The starting design was a nanobody (VHH) modelled against a bacterial glyoxalase, with its CDR3 lying across the target's strands and its CDR2 and framework meeting the neighbouring loops.

Target sequence: MLVTDRILRLYTDKEKFDSTIAFYEIIQGTACEMRFDIAERDIKGAKIGGVIILSGDKEALDPVREIEAIFYVDSLDEFEPWLKENGAEIVHGPHSNAFGKNMMVRNPDGLMVEYFEAKTDN

Starting nanobody: ELQLVESGGGLVQAGGSLTVSCAASGFTVSENDMGWSRQAPGKERELVAYISPDGSKGYEDTVKGRFTISRDNAKNTLYLQMNSLKPEDTAMYYCARVIKFLREPYYWGQGTQVTVSG

A model of the two together, with the target as the first chain:
Amino acid sequence: MLVTDRILRLYTDKEKFDSTIAFYEIIQGTACEMRFDIAERDIKGAKIGGVIILSGDKEALDPVREIEAIFYVDSLDEFEPWLKENGAEIVHGPHSNAFGKNMMVRNPDGLMVEYFEAKTDN
Amino acid sequence: ELQLVESGGGLVQAGGSLTVSCAASGFTVSENDMGWSRQAPGKERELVAYISPDGSKGYEDTVKGRFTISRDNAKNTLYLQMNSLKPEDTAMYYCARVIKFLREPYYWGQGTQVTVSG
């Protein structure tokens, strides 16, 4: 069982999107890597180092706001039974798609984490 | 201007094969995370195949081993080879740009219809 990467998921109003990006650029000492627009969901976003910012109205953000962090893992199949035995709650999944496998977990301290195993089908 | 144009769809018998193509303009396919999504009638759009700039690939479990994503960098074109087609593969197929760290398509073309009769 190995956590290979950790990313924070943050949420902000539309009006604060640009200023929030600037804040995380300064405090992390790194430029925004990508801005994007998920027009179908009315969400704009950015990635700055270990932070993903999602911006939108309450209605747009509510379906996705529960996720506070993403833990990239080597094997979801090893994490799932260990998490269950160690006080975590599997809220959704596991599910598979073209990117890999994920599950939504409430850690024992209450942190809402997406545990994600990427596919390596090359 | 960014443009994705899918082609190569059609009617095929169950067990058959088909290749769909996506010609891209306004950006370089090999420098972007790219994928193929499909939408069957009454269903949500789902990403079935993915390719990254470094050549890493991923497939949805129900198509793994039957579908192959590839690209031709000289033609700036993305491909999906579909073998052993089943009626449940019937869908509109969309070429897409993908936000890898969200695992989310964010720009796609008009689509090409694939119909598998069985």

Every structure and binding effect described here was computed rather than measured. Numbering is sequential along each chain and follows no antibody scheme.

In CDR3, Ile99, Phe101 and Leu102 covered a largely hydrophobic patch formed by target Met34, Phe36, Ile38 and Ile52. Binder Arg103 and Glu104 made salt bridges to target Glu114 and Arg41, respectively. The target's Phe99, on a loop, sat among binder Leu47, Tyr50, Val98 and Arg103, while framework Asp61 paired with target Lys119. Each trial made one replacement in the baseline, meaning the best design up to that point.

## Trial 1: R103I

Isoleucine replaced CDR3 Arg103, which lay against target Phe99 and Phe116 and paired with Glu114. Computed binding went down, and the baseline stood. The variant could not be placed reliably, but a short, uncharged side chain would have had no way to keep the salt bridge.

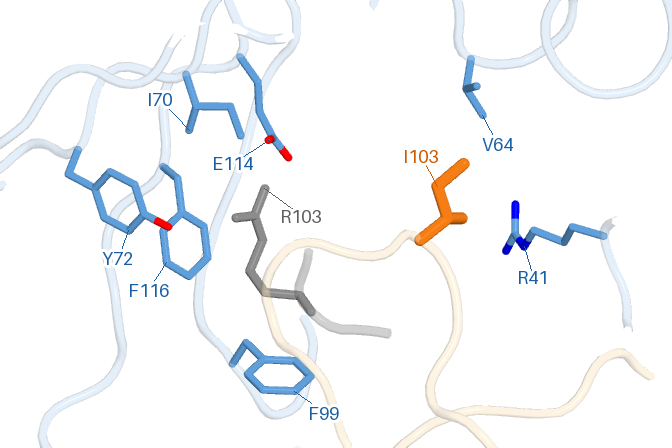
R103I laid onto the baseline pose near target Phe99, Glu114 and Phe116, with the old side chain gray, the new one orange and target residues blue. Dashes in these pictures mark polar contacts in a single prediction; the description keeps to bonds found in a majority of the models.

## Trial 2: E104L

Glu104 in CDR3, the partner of target Arg41, became leucine. Computed binding was about the same, and the replacement was not kept. The leucine rested against target Ile38, so either the salt bridge contributed little or the hydrophobic contact made up for it.

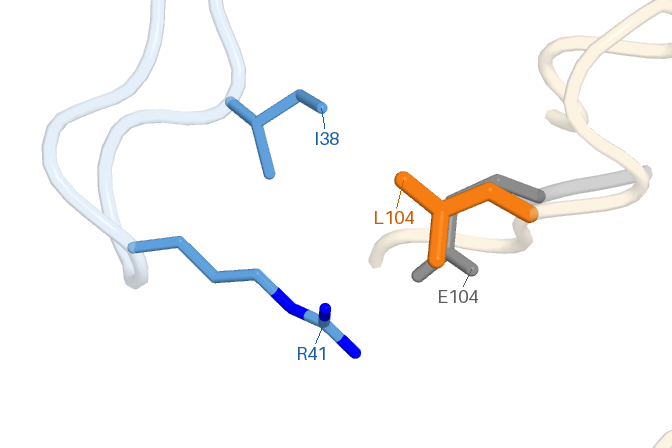
E104L beside target Ile38 and Arg41.

## Trial 3: R103K

Lysine took the place of binder Arg103, keeping a positive charge at the position that met target Phe99, Phe116 and Glu114. By the model, the variant was less likely to bind, and it was dropped. Its pose was uncertain. Charge alone apparently did not suffice, perhaps because lysine lacks arginine's flat, hydrogen-bonding end.

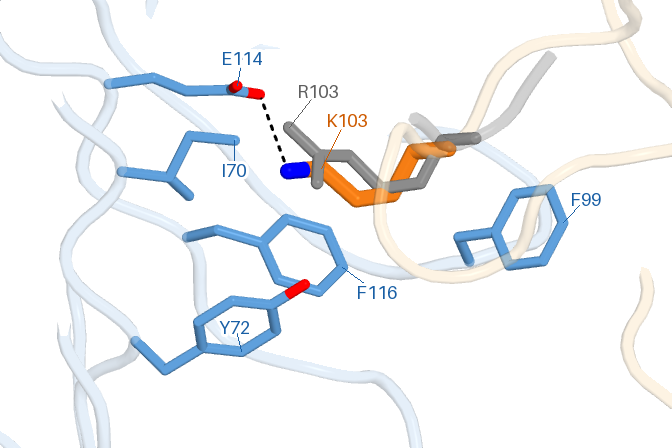
R103K with target Phe99, Glu114 and Phe116.

## Trial 4: V98L

Val98 in CDR3, which touched target Phe99, was enlarged to leucine. This lowered computed binding, so valine stayed. No dependable pose emerged to explain the result, though the space beside the target's ring may have been too tight for leucine.

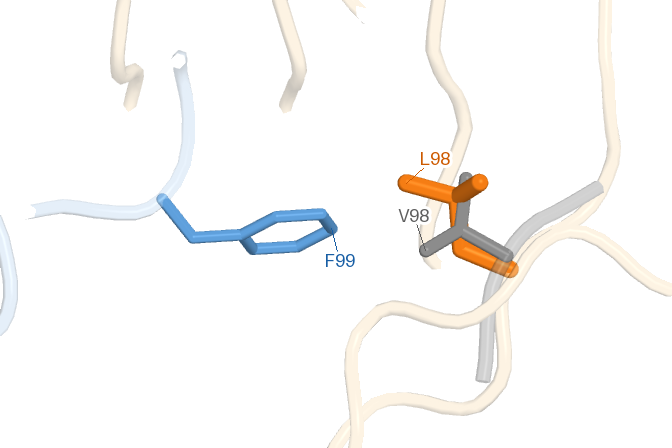
V98L overlaid on the baseline pose next to target Phe99.

## Trial 5: L102R

Leu102 in CDR3, in contact with target Arg9, Phe36 and Ile52, became arginine. Computed binding fell sharply, and the baseline was unchanged. The model gave no trustworthy placement. A positive charge probably suited neither the hydrophobic patch nor the nearby target Arg9.

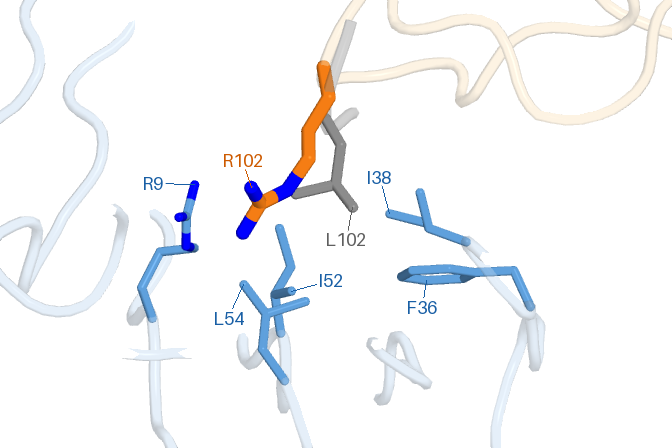
L102R overlaid on the baseline pose among target Arg9, Phe36 and Ile52.

## Trial 6: R103G

Glycine at binder position 103 removed the side chain that reached target Phe99, Phe116 and Glu114. The model rated this variant less likely to bind, and it was set aside. Its arrangement on the target was unresolved; lost contacts and a more flexible loop were both plausible causes.

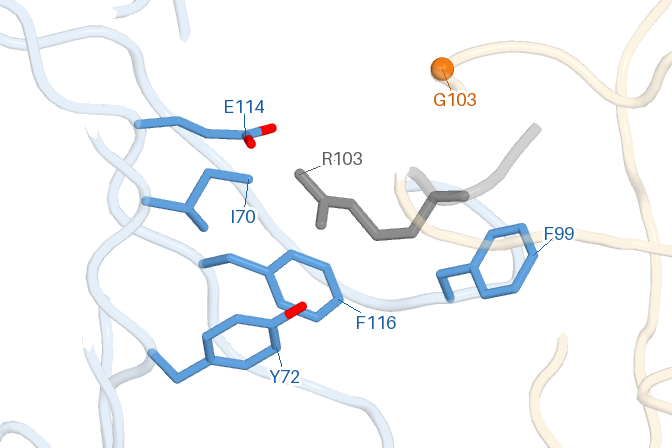
R103G laid onto the baseline pose by target Phe99, Glu114 and Phe116.

## Trial 7: L102G

Binder Leu102, which sat against target Arg9, Phe36 and Ile52, was cut back to glycine. Computed binding went down by a large margin, so leucine remained. There was no reliable pose to inspect. Taken with L102R, the result suggested that this position needed hydrophobic bulk.

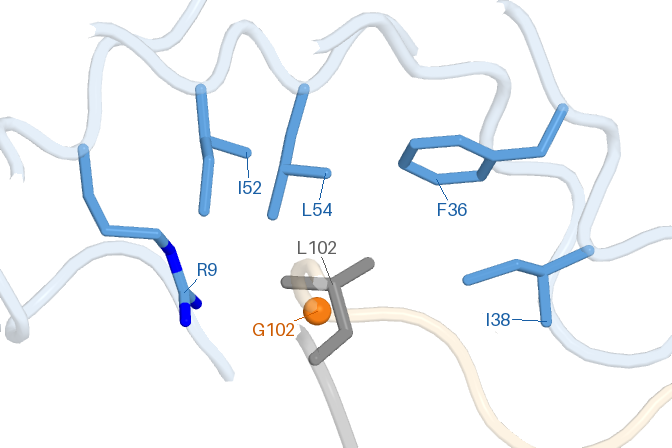
L102G laid onto the baseline pose near target Arg9, Phe36 and Ile52.

## Trial 8: F101I

Isoleucine replaced CDR3 Phe101, whose ring contacted target Met34, Phe36, Lys47 and Ile52. By the model, the variant was far more likely to bind, and it became the baseline.

Binder Ile101 kept the contacts with target Met34, Phe36 and Lys47 but no longer reached Ile52. On either side of it, binder Lys100 now met target Phe99 and binder Leu102 met target Leu54. The smaller, still hydrophobic side chain may have let the surrounding loop settle more comfortably.

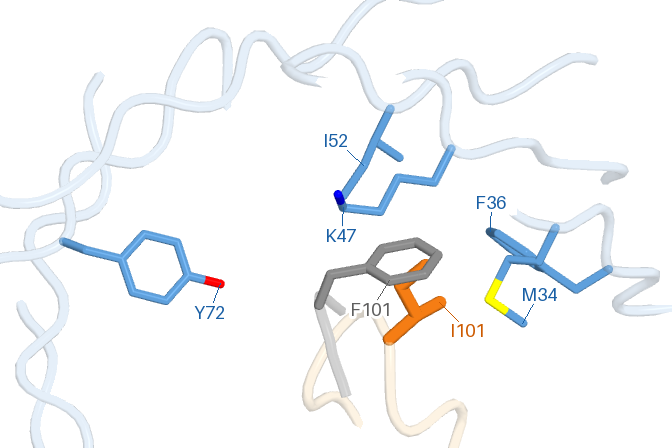
F101I among target Met34, Phe36, Lys47 and Ile52.

## Trial 9: I101T

Binder Ile101, resting on target Met34, Phe36 and Lys47, became threonine, which is similarly branched but smaller and polar. Computed binding went down, and isoleucine was retained. Threonine touched target Phe36, Lys47 and Ile52 but lost Met34. Its hydroxyl was probably a poorer match for this mostly nonpolar surface.

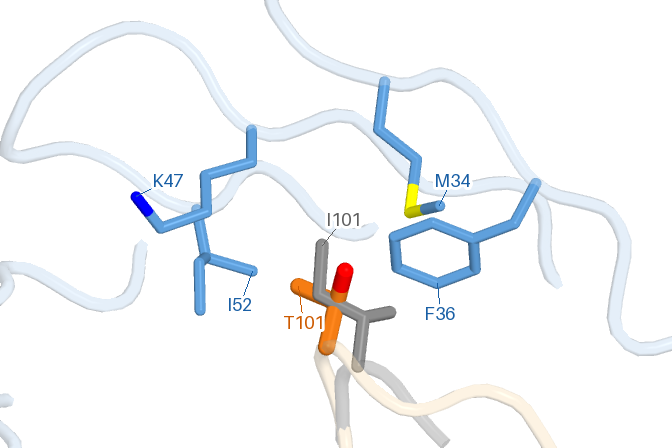
I101T with target Met34, Phe36, Lys47 and Ile52.

## Trial 10: R103F

Phenylalanine replaced binder Arg103 beside target Phe99, Phe116 and Glu114. The variant was less likely to bind, by the model, and was not carried forward. The ring kept both aromatic neighbours but could not pair with target Glu114, which was the likely cost. Elsewhere, binder Ile101 gained target Ile52, and binder Leu102 lost target Leu54.

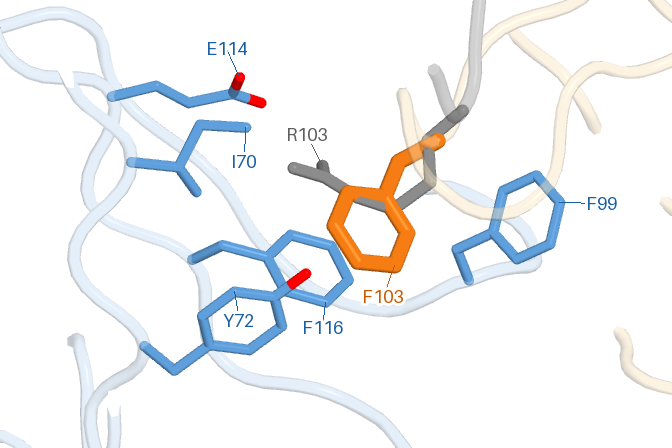
R103F beside target Phe99, Glu114 and Phe116.

## Trial 11: R103P

Binder Arg103, with its aromatic contacts and its bridge to target Glu114, was changed to proline. Computed binding dropped steeply, leaving the baseline in place. Proline touched target Glu114 and Phe116, without the salt bridge or the Phe99 contact, and its rigid backbone may also have strained CDR3. Binder Leu102 left target Leu54, while binder Leu2 picked up target Ala39.

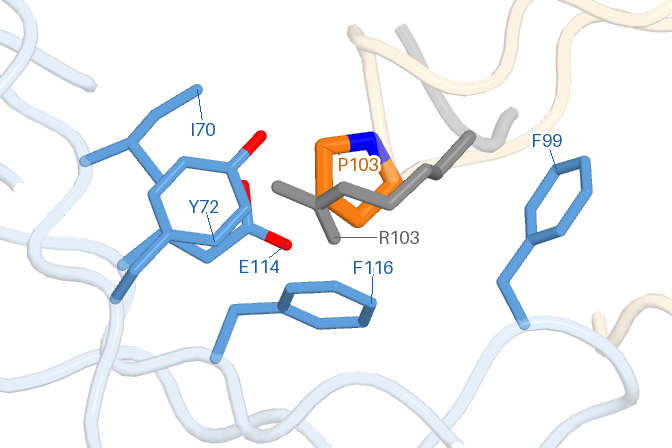
R103P near target Phe99, Glu114 and Phe116.

## Trial 12: I101E

Glutamate replaced binder Ile101, the residue against target Met34, Phe36 and Lys47. The model found this variant far less likely to bind, and it was discarded. No pose was well supported. Burying a carboxylate on the hydrophobic patch probably cost more than any attraction to target Lys47 could repay.

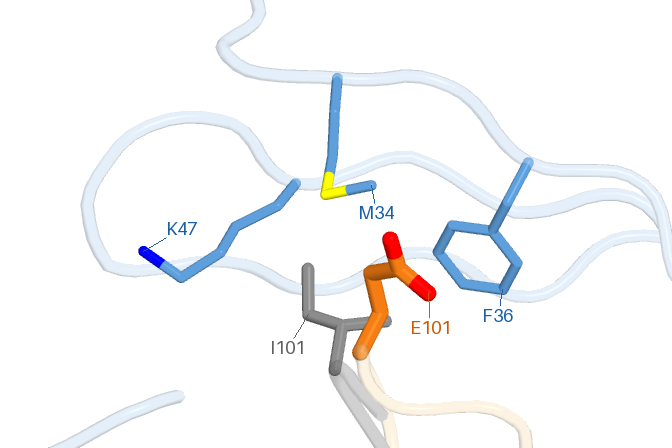
I101E overlaid on the baseline pose with target Met34, Phe36 and Lys47.

## Trial 13: R103H

Histidine was placed where binder Arg103 met target Phe99, Phe116 and Glu114. Computed binding stayed roughly level, so the baseline kept arginine.

Histidine hydrogen-bonded to target Tyr72 and Glu114 and lay against Ile70 and Phe116. Binder Ile101, Leu102 and Tyr107 gained target Ile52, Arg9 and Glu40, respectively, while binder Lys64 lost its salt bridge to target Asp121 and binder Leu102 lost target Leu54. A flat group able to donate a hydrogen bond to Glu114 seemed able to stand in for arginine, although the other shifts may have contributed.

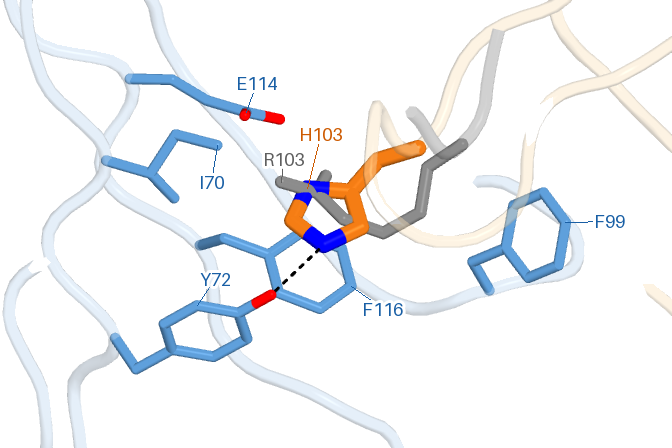
R103H among target Ile70, Tyr72, Glu114 and Phe116.

## Trial 14: Y50R

Tyr50 in CDR2, which leaned on target Ala98 and Phe99, became arginine. Computed binding went up, and Y50R joined F101I in the baseline. Arginine preserved those contacts and added a hydrogen bond to the backbone of target Ala98. That bond plausibly anchored the target's loop more firmly.

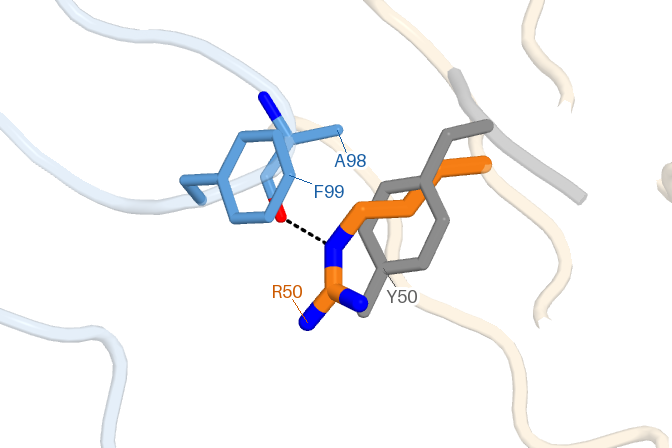
Y50R against target Ala98 and Phe99.

## Trial 15: R103E

Glutamate reversed the charge of binder Arg103, which paired with target Glu114 and touched Phe99 and Phe116. By the model, binding became far less likely, and the replacement was rejected.

The glutamate kept the aromatic contacts and hydrogen-bonded to target Tyr72, and binder Ile101 and Leu102 both gained target Ile52. However, it sat close to target Glu114, and repulsion between the acids probably outweighed those additions.

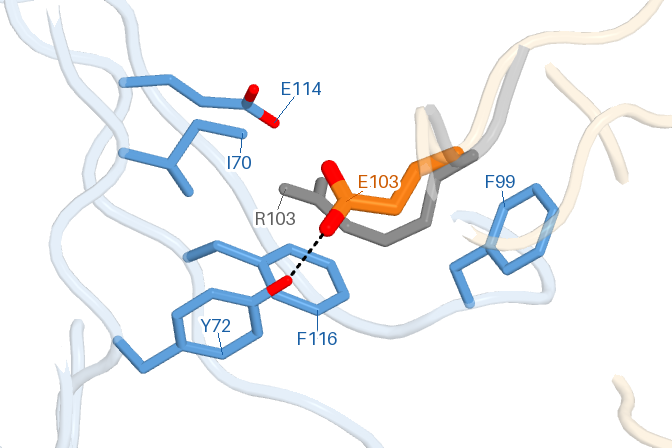
R103E with target Tyr72, Phe99, Glu114 and Phe116.

## Trial 16: I99F

Ile99 in CDR3, which in this baseline touched target Phe36, became phenylalanine. Computed binding declined, and the baseline held. The ring spread across target Phe36, Asp37 and Ile38. A salt bridge formed between binder Glu104 and target Arg41, while one between binder Arg97 and target Glu40 disappeared. These contacts did not clearly explain the decline, though the ring may have been too bulky.

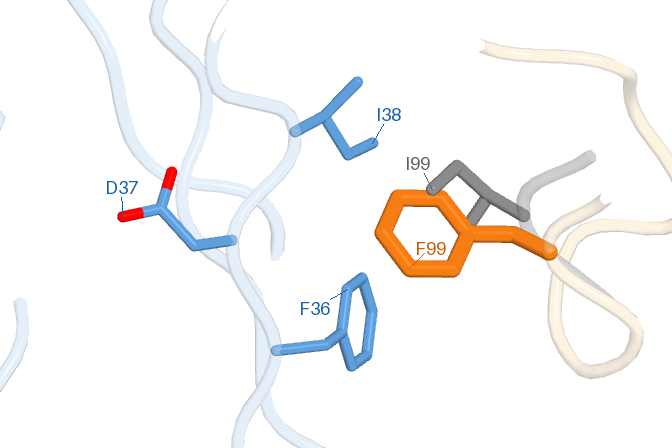
I99F beside target Phe36, Asp37 and Ile38.

## Trial 17: R103V

Valine replaced binder Arg103 at its site by target Phe99, Phe116 and Glu114. A large fall in computed binding followed, so arginine stayed. The model could not settle on a placement. Like isoleucine, valine presumably lacked both the reach and the polar group to engage target Glu114.

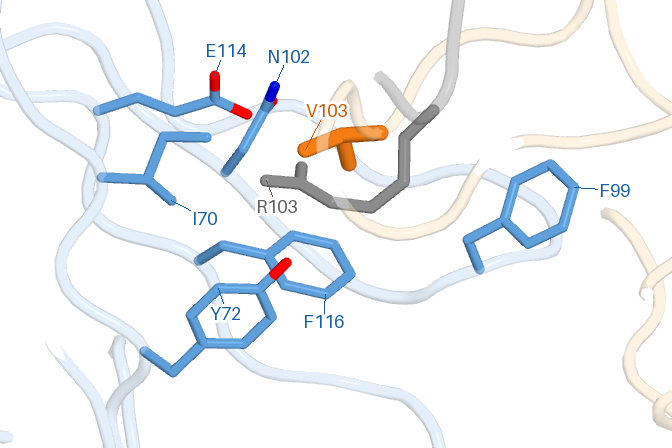
R103V laid onto the baseline pose near target Phe99, Glu114 and Phe116.

## Trial 18: I99N

Binder Ile99, lying against target Phe36, became asparagine. The model judged the variant more likely to bind, and it became the baseline.

Asparagine touched target Phe36 and Ile38. Binder Lys100 moved from target Phe99 to Met34, binder Ile101 gained target Ile52, and binder Tyr106 lost target Arg41. The salt bridges changed just as they had with I99F, so that exchange alone could not account for the gain. A compact polar residue may have allowed CDR3 to seat differently.

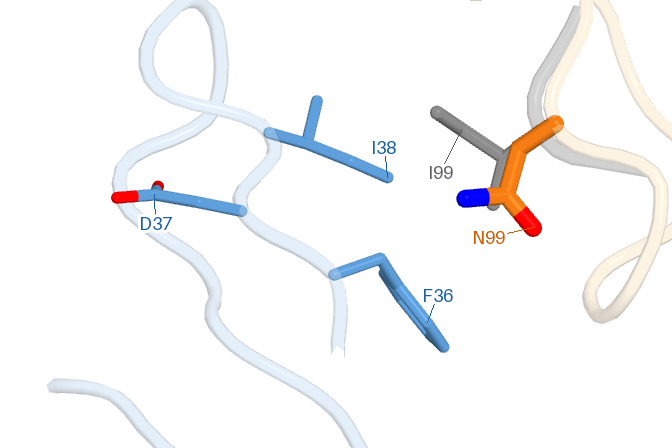
I99N beside target Phe36, Asp37 and Ile38.

## The resulting design

The best design overall was Y50R/I99N/F101I. By the model, it was far more likely to bind than the start, and its interface was predicted with confidence.

Final nanobody: ELQLVESGGGLVQAGGSLTVSCAASGFTVSENDMGWSRQAPGKERELVARISPDGSKGYEDTVKGRFTISRDNAKNTLYLQMNSLKPEDTAMYYCARVNKILREPYYWGQGTQVTVSG

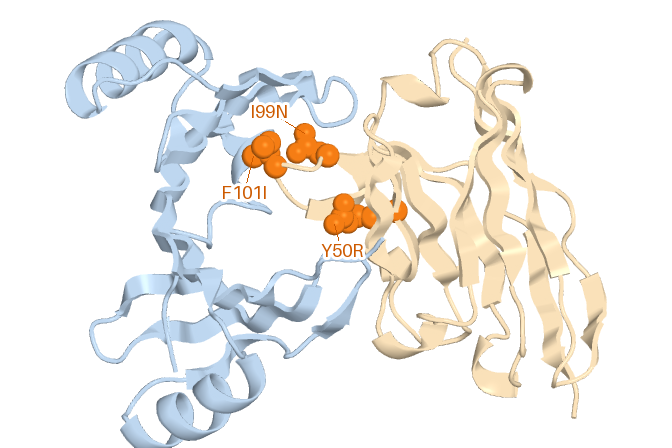
The whole final complex, with the target pale blue, the binder pale orange and the side chains of Y50R/I99N/F101I as orange spheres.

## What the target wants from a binder

On the target patch around Met34, Phe36, Ile52 and Leu54, the predictions favored aliphatic side chains: isoleucine at binder position 101 and leucine at 102. Phenylalanine and threonine fared worse at 101, and glutamate there, or arginine or glycine at 102, sharply reduced computed binding. At nearby binder position 99, asparagine ranked above isoleucine, and phenylalanine below it.

At the target's Ala98 and Phe99, the predictions favored binder Arg50, which could hydrogen-bond to the backbone, and valine over leucine at binder position 98. Framework Leu47 also met this loop, and framework Asp61 and Lys64 formed salt bridges nearby, but none of these three was varied.

Binder position 103 appeared to need a flat hydrogen-bond donor that could engage target Glu114 amid aromatic neighbours. Only histidine matched arginine, whereas the adjacent binder Glu104 tolerated leucine. At 103, the predictions favored avoiding lysine, glycine, isoleucine and phenylalanine, and above all proline, valine and glutamate.